The target was the Ubiquitin 3 binding protein But2 C-terminal domain-containing protein from Ajellomycetaceae.

Target sequence: MHFLQATAFLLAALSLQSVSAIPARNPDRTPAECPNTRSSCKPGESGVLRVPEMRTISHGKLSPKIGHNIILGKVGERNYDQQMTFHLPQGAKKCSIMWDQGEKREFIVKSSGLVKIFPTEAGAGSIGTADFTNWPQVEGDHSHLVTTVDCEEKMSFNLSLVNDGSVKMRQDATNGWYIEYSY

Starting minibinder sequence: MTIKIGDYTVTIEGDKVRVFDKDGKLLLEADLEDDVAILDSAENSGLSAVVYTDGDAELFVWPDPN

Predicted structure:
Amino acid sequence: MHFLQATAFLLAALSLQSVSAIPARNPDRTPAECPNTRSSCKPGESGVLRVPEMRTISHGKLSPKIGHNIILGKVGERNYDQQMTFHLPQGAKKCSIMWDQGEKREFIVKSSGLVKIFPTEAGAGSIGTADFTNWPQVEGDHSHLVTTVDCEEKMSFNLSLVNDGSVKMRQDATNGWYIEYSY
Amino acid sequence: MTIKIGDYTVTIEGDKVRVFDKDGKLLLEADLEDDVAILDSAENSGLSAVVYTDGDAELFVWPDPN
């Protein structure tokens, strides 16, 4: 028998008890944050960019199709990486690469969730790590800093697992990768 | 090849992998890259899949965010 079918891992639709309520959000954000389209923000002002463009990297090839969710896997020869891309407003200076987990989340890790983040230049060393491994079971909202870098108007990073495992996470306004930027 | 997962149908035909809903509507499509296709789309972010040529498949149904 050459064919094996894995049972799909299906997350049942969550019954949201307070769907009319505004979801809890990262408390570090303010309504007065400088919008990403303004170039006139003063030094020291900040903003947040969420839900970067995600593209699969498989066998060294970058997919031309833009996805949405965090989907990383490393299981023997079955390996799939991602590239994330942020489009920053002109003039932003400092960029903190972050990831969030909200109390209401879709977030699965199998085995290891240790992720290295790389610049896209060939041969570049890692600029930081994000360890998702034990966070799915931790309740509540949590923000995680990876590293701080100088901003560029278009920033892309390659993401790969260090060890065998997988990370799957729905990205939205309170979950997934984001950048906090300041002028 | 055709794989039924709950109400979804996954097909592998040549280099193409597709996911359909119960009514036959195409939801996701991707090319196989060697032995795997990653099906993830900004247009249908509530559904993702990892599908291999041997029919090993994981389907992720993400709840409606609204």

All structures and binding outcomes described here were computed predictions, not measurements.

## Candidate 1: I3→Q

Binder I3, on the first strand, had no lasting contact with the target. I3→Q was predicted to have essentially no effect on binding. Glutamine found no steady partner either, which probably explained why its polarity mattered little. The starting sequence remained the working design.

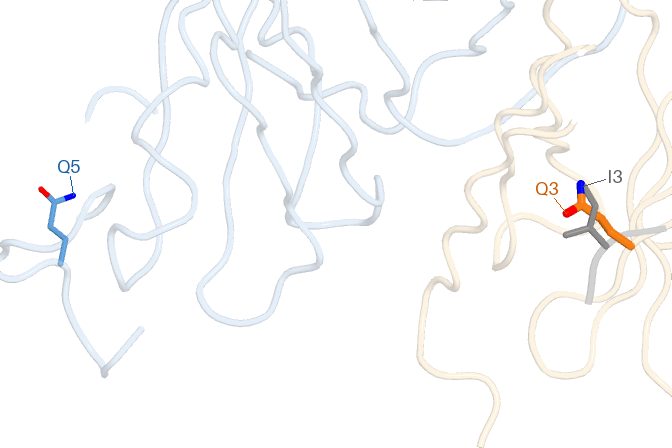
I3→Q near target Q5, with the old side chain in gray, the new one in orange and the target in blue. These views use one predicted model apiece and draw its polar contacts as dashes; only those that persist from model to model count as bonds in the text.

## Candidate 2: G55→Y

Binder G55, on strand 7, made no steady target contact, although its neighbors D54 and D56 formed salt bridges with target R78. The model estimated that G55→Y greatly diminished binding. No reliable bound arrangement emerged. The ring may have lacked room, or the backbone may have needed a shape that only glycine adopts easily.

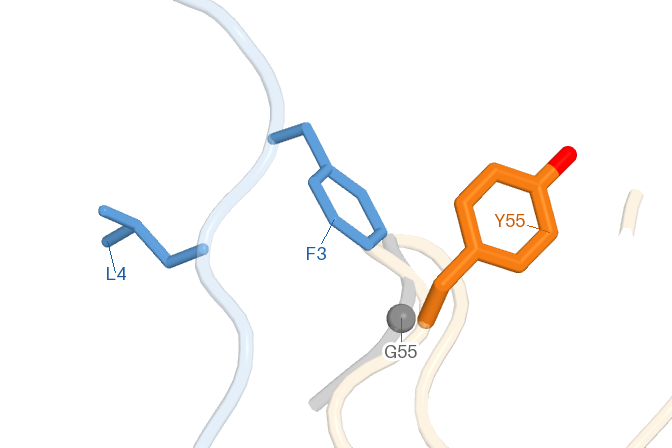
G55→Y laid onto the earlier design's pose, with target F3 and L4.

## Candidate 3: G55→V

Valine, a smaller, branched residue, replaced the same noncontacting binder glycine. The G55→V variant was predicted to bind far less tightly than the working design, and it could not be placed with confidence. With such different side chains both costly, a need for glycine's small size or backbone freedom seemed likely.

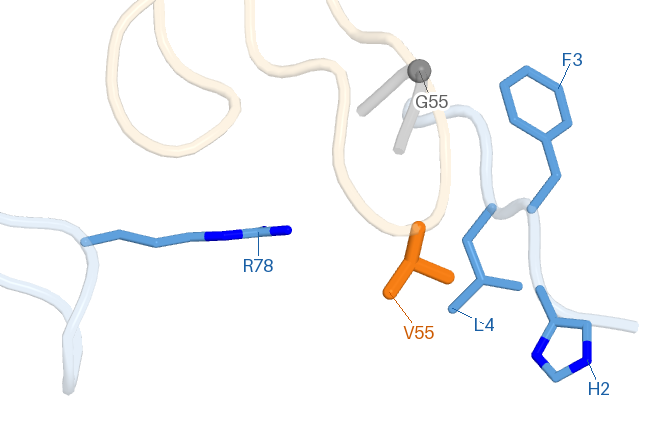
G55→V laid onto the earlier design's pose, with target H2, F3, L4 and R78.

## Candidate 4: S48→H

Binder S48, on strand 6, hydrogen-bonded to N69 in a target loop. The predicted effect of S48→H was much weaker binding. The model settled on no clear complex. Histidine can form hydrogen bonds too, but its ring was probably too bulky to stand in for serine's hydroxyl.

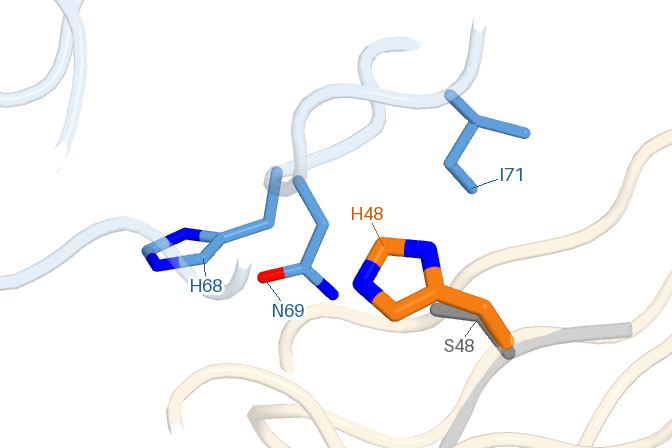
S48→H laid onto the earlier design's pose, with target H68, N69 and I71.

## Candidate 5: I38→Y

Binder I38, on strand 5, rested against target strand residues T56, I71 and Y80. Relative to the working design, I38→Y sharply reduced predicted binding. The variant's placement was uncertain. This largely nonpolar patch probably could not accommodate a long aromatic side chain with a polar tip.

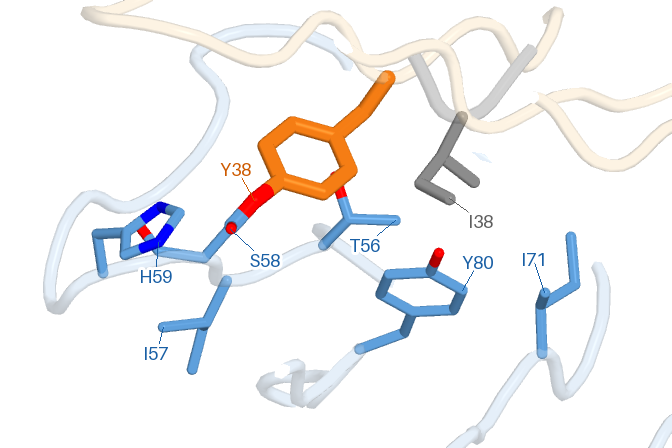
I38→Y with target T56, H59, I71 and Y80 among the surrounding residues.

## Candidate 6: V50→T

Binder V50, on strand 6, lay against target Y80. V50→T was computed to be strongly unfavorable, and it gave no dependable binding geometry. Threonine has nearly valine's shape but trades a methyl for a hydroxyl, so the likely cost was a polar group in a hydrophobic contact.

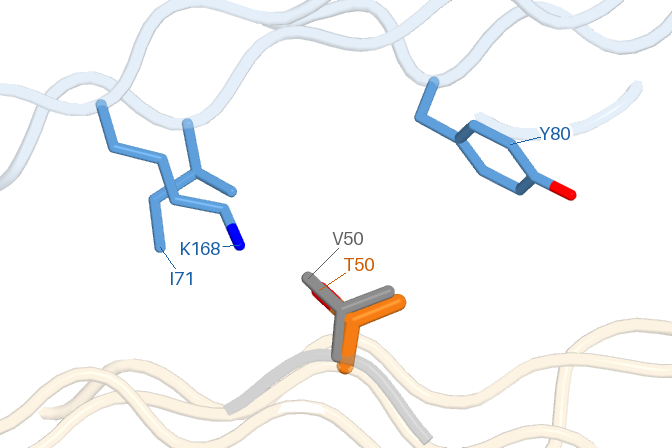
V50→T with target I71, Y80 and K168.

## Candidate 7: I38→V

This edit shortened binder I38, which touched target T56, I71 and Y80, by one carbon. The model estimated that I38→V boosted binding. Valine kept the same partners while the binder shifted on the target, suggesting that a smaller hydrophobic side chain let the surfaces seat better. The edit was carried into the working design.

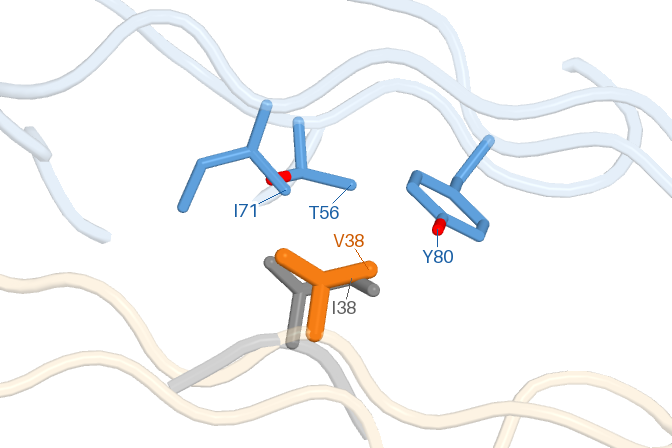
I38→V with target T56, I71 and Y80.

## Candidate 8: S41→H

Binder loop residue S41 only grazed target K65, I66 and G67. The S41→H variant was predicted to bind about as tightly as the working design. Histidine leaned against target K65, and binder A42 gained contact with target G67. These additions to the loop's packing apparently contributed little, and the edit was not kept.

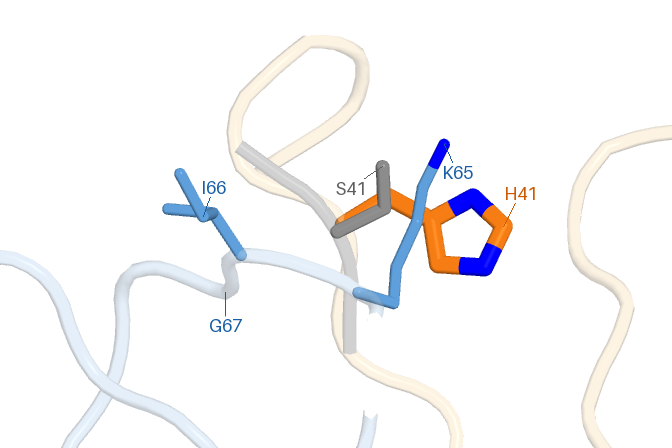
S41→H with target K65, I66 and G67.

## Candidate 9: E33→D

Binder loop residue E33 touched target S58 and K61, forming a salt bridge with the lysine. With E33→D, binding was expected to be neither stronger nor weaker. The shorter aspartate still touched both residues but lost the salt bridge, which suggested that this charge pair was dispensable. The working design kept E33.

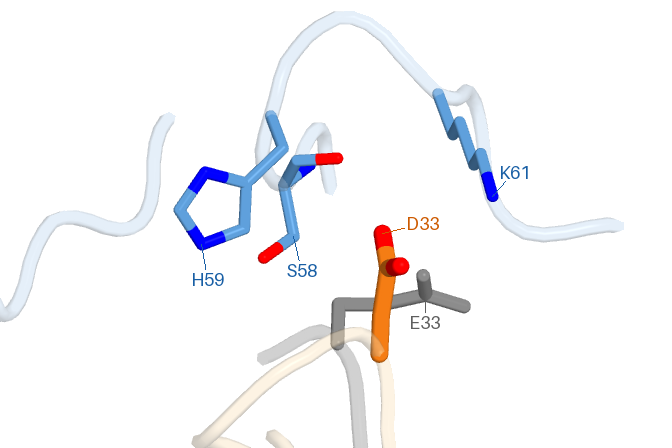
E33→D with target S58, H59 and K61.

## Candidate 10: S45→K

Binder loop residue S45 sat against target H68, made backbone hydrogen bonds with target N69 and R170, and had a further hydrogen bond to R170. Compared with the working design, S45→K reduced modelled binding. Lysine retained the H68 contact but none of those hydrogen bonds, while binder P65 gained contact with R170. Positive charge near that arginine may have compounded the loss.

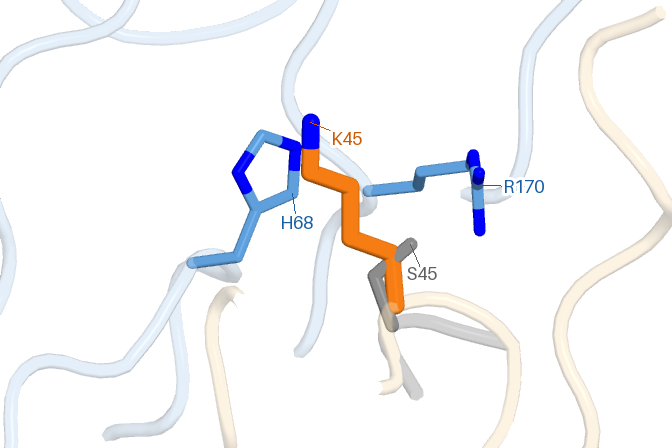
S45→K with target H68 and R170, the old binder laid onto the new pose.

## Candidate 11: V38→T

Binder V38 nestled against target T56, I71 and Y80. The prediction for V38→T was strongly unfavorable, with no trustworthy placement of the binder. Because size hardly changed, the hydroxyl was the likely problem. Taken with the tyrosine and isoleucine results, this pointed to a site suited to a compact, nonpolar residue.

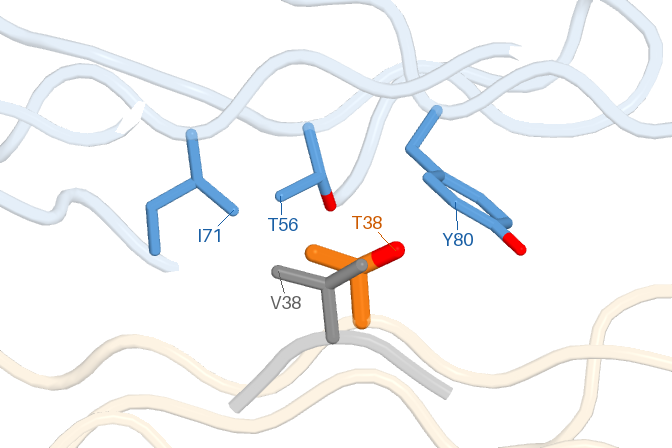
V38→T with target T56, I71 and Y80.

## Candidate 12: E58→M

Binder E58, on strand 7, formed salt bridges with target K110 and K168. The model estimated that E58→M severely diminished binding. It found no convincing bound orientation. Methionine has similar reach but no charge, so the loss of pairing with those lysines was the probable cause.

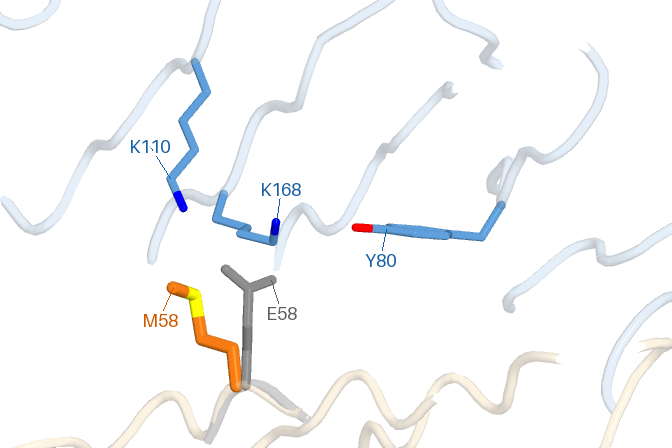
E58→M laid onto the earlier design's pose, with target Y80, K110 and K168.

## Candidate 13: G46→S

Binder loop residue G46 just brushed target R170. The G46→S variant was predicted to bind less tightly than the working design. Serine's contact with R170 was equally faint, and binder S45 lost its backbone hydrogen bond with target N69. Replacing glycine may have disturbed the loop while offering nothing in return.

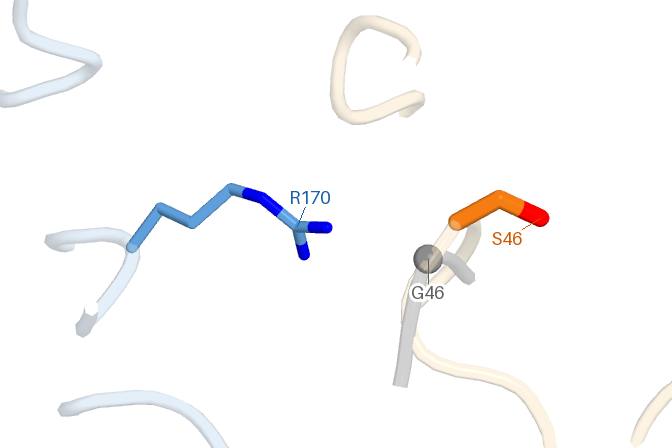
G46→S with target R170.

## Candidate 14: S45→L

Leucine replaced binder S45, which touched target H68 and hydrogen-bonded with target N69 and R170. S45→L left expected binding about where it had been. Leucine kept the H68 contact and the backbone bond with R170, though not the other hydrogen bonds. Nonpolar packing may have made up the difference without lysine's charge. The working design kept serine.

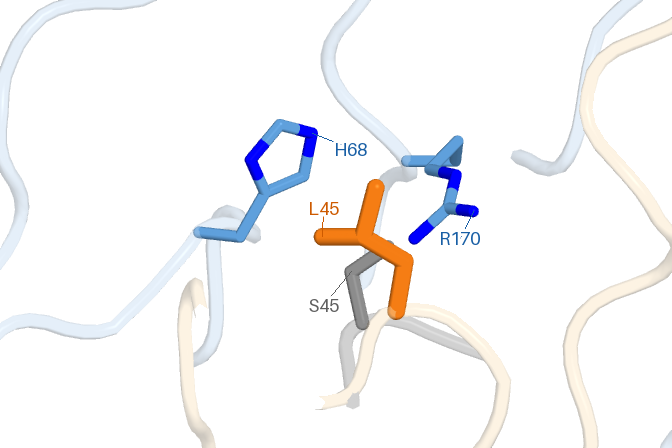
S45→L with target H68 and R170, the old binder laid onto the new pose.

## Candidate 15: G46→D

This edit put a negative charge at binder G46, previously in only glancing contact with target R170. Relative to the working design, G46→D did essentially nothing to predicted binding. Aspartate formed a salt bridge with R170, which perhaps repaid the cost of losing glycine as serine could not. The edit was not adopted.

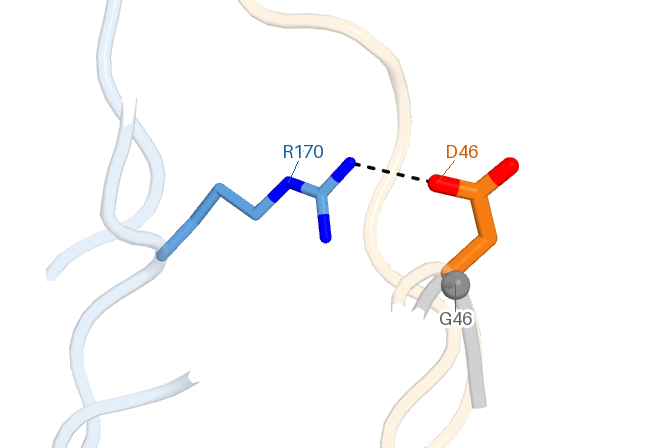
G46→D with target R170.

## Candidate 16: S45→I

Isoleucine took the place of binder S45, the partner of target H68, N69 and R170. S45→I was computed to be unfavorable. The new residue held no stable contact with the target. Unlike leucine, isoleucine branches right beside the backbone, which may have hindered the loop shape needed to reach these residues.

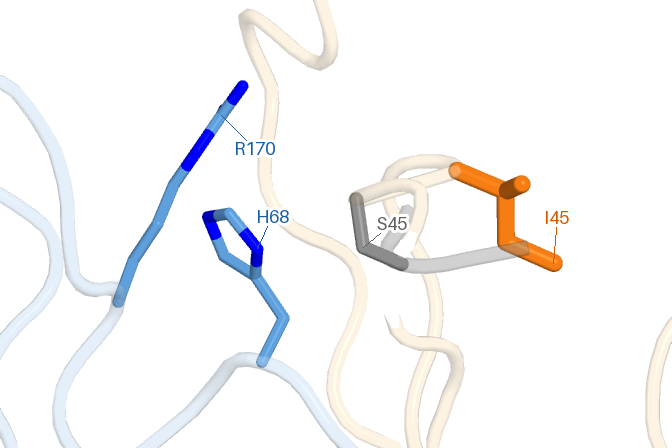
S45→I with target H68 and R170.

## Candidate 17: P63→Y

Binder P63, in the C-terminal loop, rested on target E106. The model estimated that P63→Y boosted binding. Tyrosine had the same partner, so the contacts alone did not explain the gain. A broader surface or a backbone freed from proline's ring might have helped. The edit joined V38 in the working design.

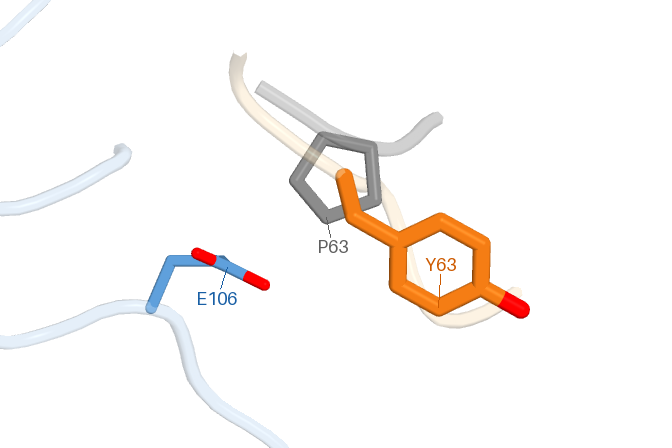
P63→Y with target E106.

## Candidate 18: Y52→W

Binder Y52, on strand 6, lay against target R78. The Y52→W variant was predicted to bind more tightly than the working design. Tryptophan kept that contact and also reached target Y80, probably extending the hydrophobic cluster formed there by binder V38 and V50. The edit was kept.

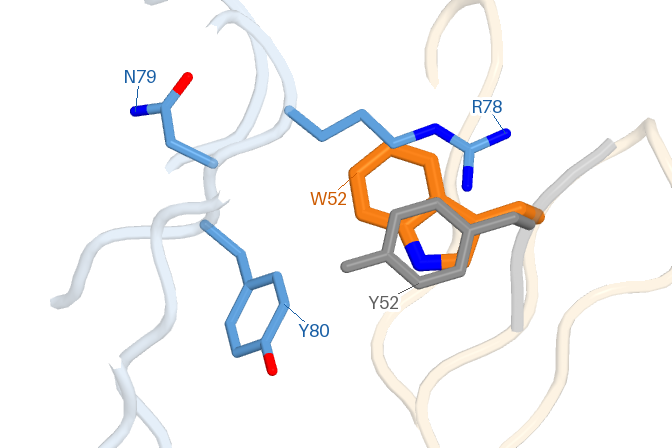
Y52→W with target R78, N79 and Y80.

## The resulting design

The best design overall carried I38→V/Y52→W/P63→Y. It was predicted to bind far better than the starting design, with a confidently modelled interface.

Final sequence: MTIKIGDYTVTIEGDKVRVFDKDGKLLLEADLEDDVAVLDSAENSGLSAVVWTDGDAELFVWYDPN

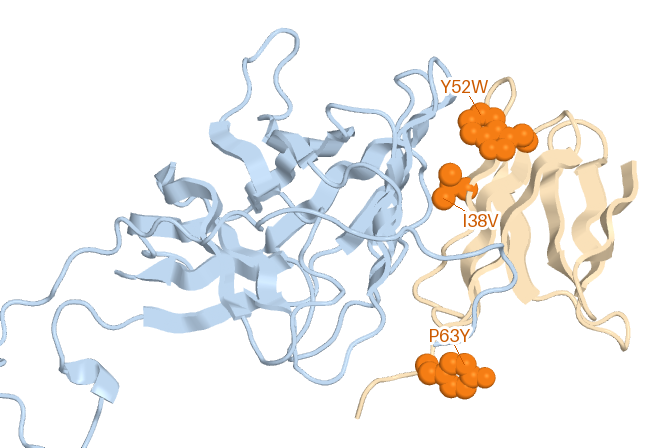
The whole final complex, with the target in pale blue, the binder in pale orange and the I38→V/Y52→W/P63→Y side chains as orange spheres.

## What the target wanted from a binder

The predictions favored a closely fitted hydrophobic center around target Y80. Binder position 38, which also met target T56 and I71, did best with valine, and position 50 preferred valine to threonine. Position 52 benefited from tryptophan's larger ring, which spanned target R78 and Y80.

Around that center, the predictions favored an acid at binder position 58, facing target K110 and K168, and a small hydrogen-bonding residue at 48, facing target N69. Tyrosine was preferred to proline at binder position 63, beside target E106. The final interface also included binder D54 and D56 paired with target R78, binder D40 hydrogen-bonded to target H68 and N69, and binder F60 and W62 against target K168. These positions were never edited, so their importance was untested.

The predictions argued most strongly against threonine at binder positions 38 and 50, added bulk at 38 and 48, removing the charge at 58, and replacing G55. Lysine or isoleucine at 45 and serine at 46 were also disfavored, whereas leucine at 45 and aspartate at 46 were tolerated. New loop contacts from binder positions 41 and 46 were not enough to strengthen predicted binding.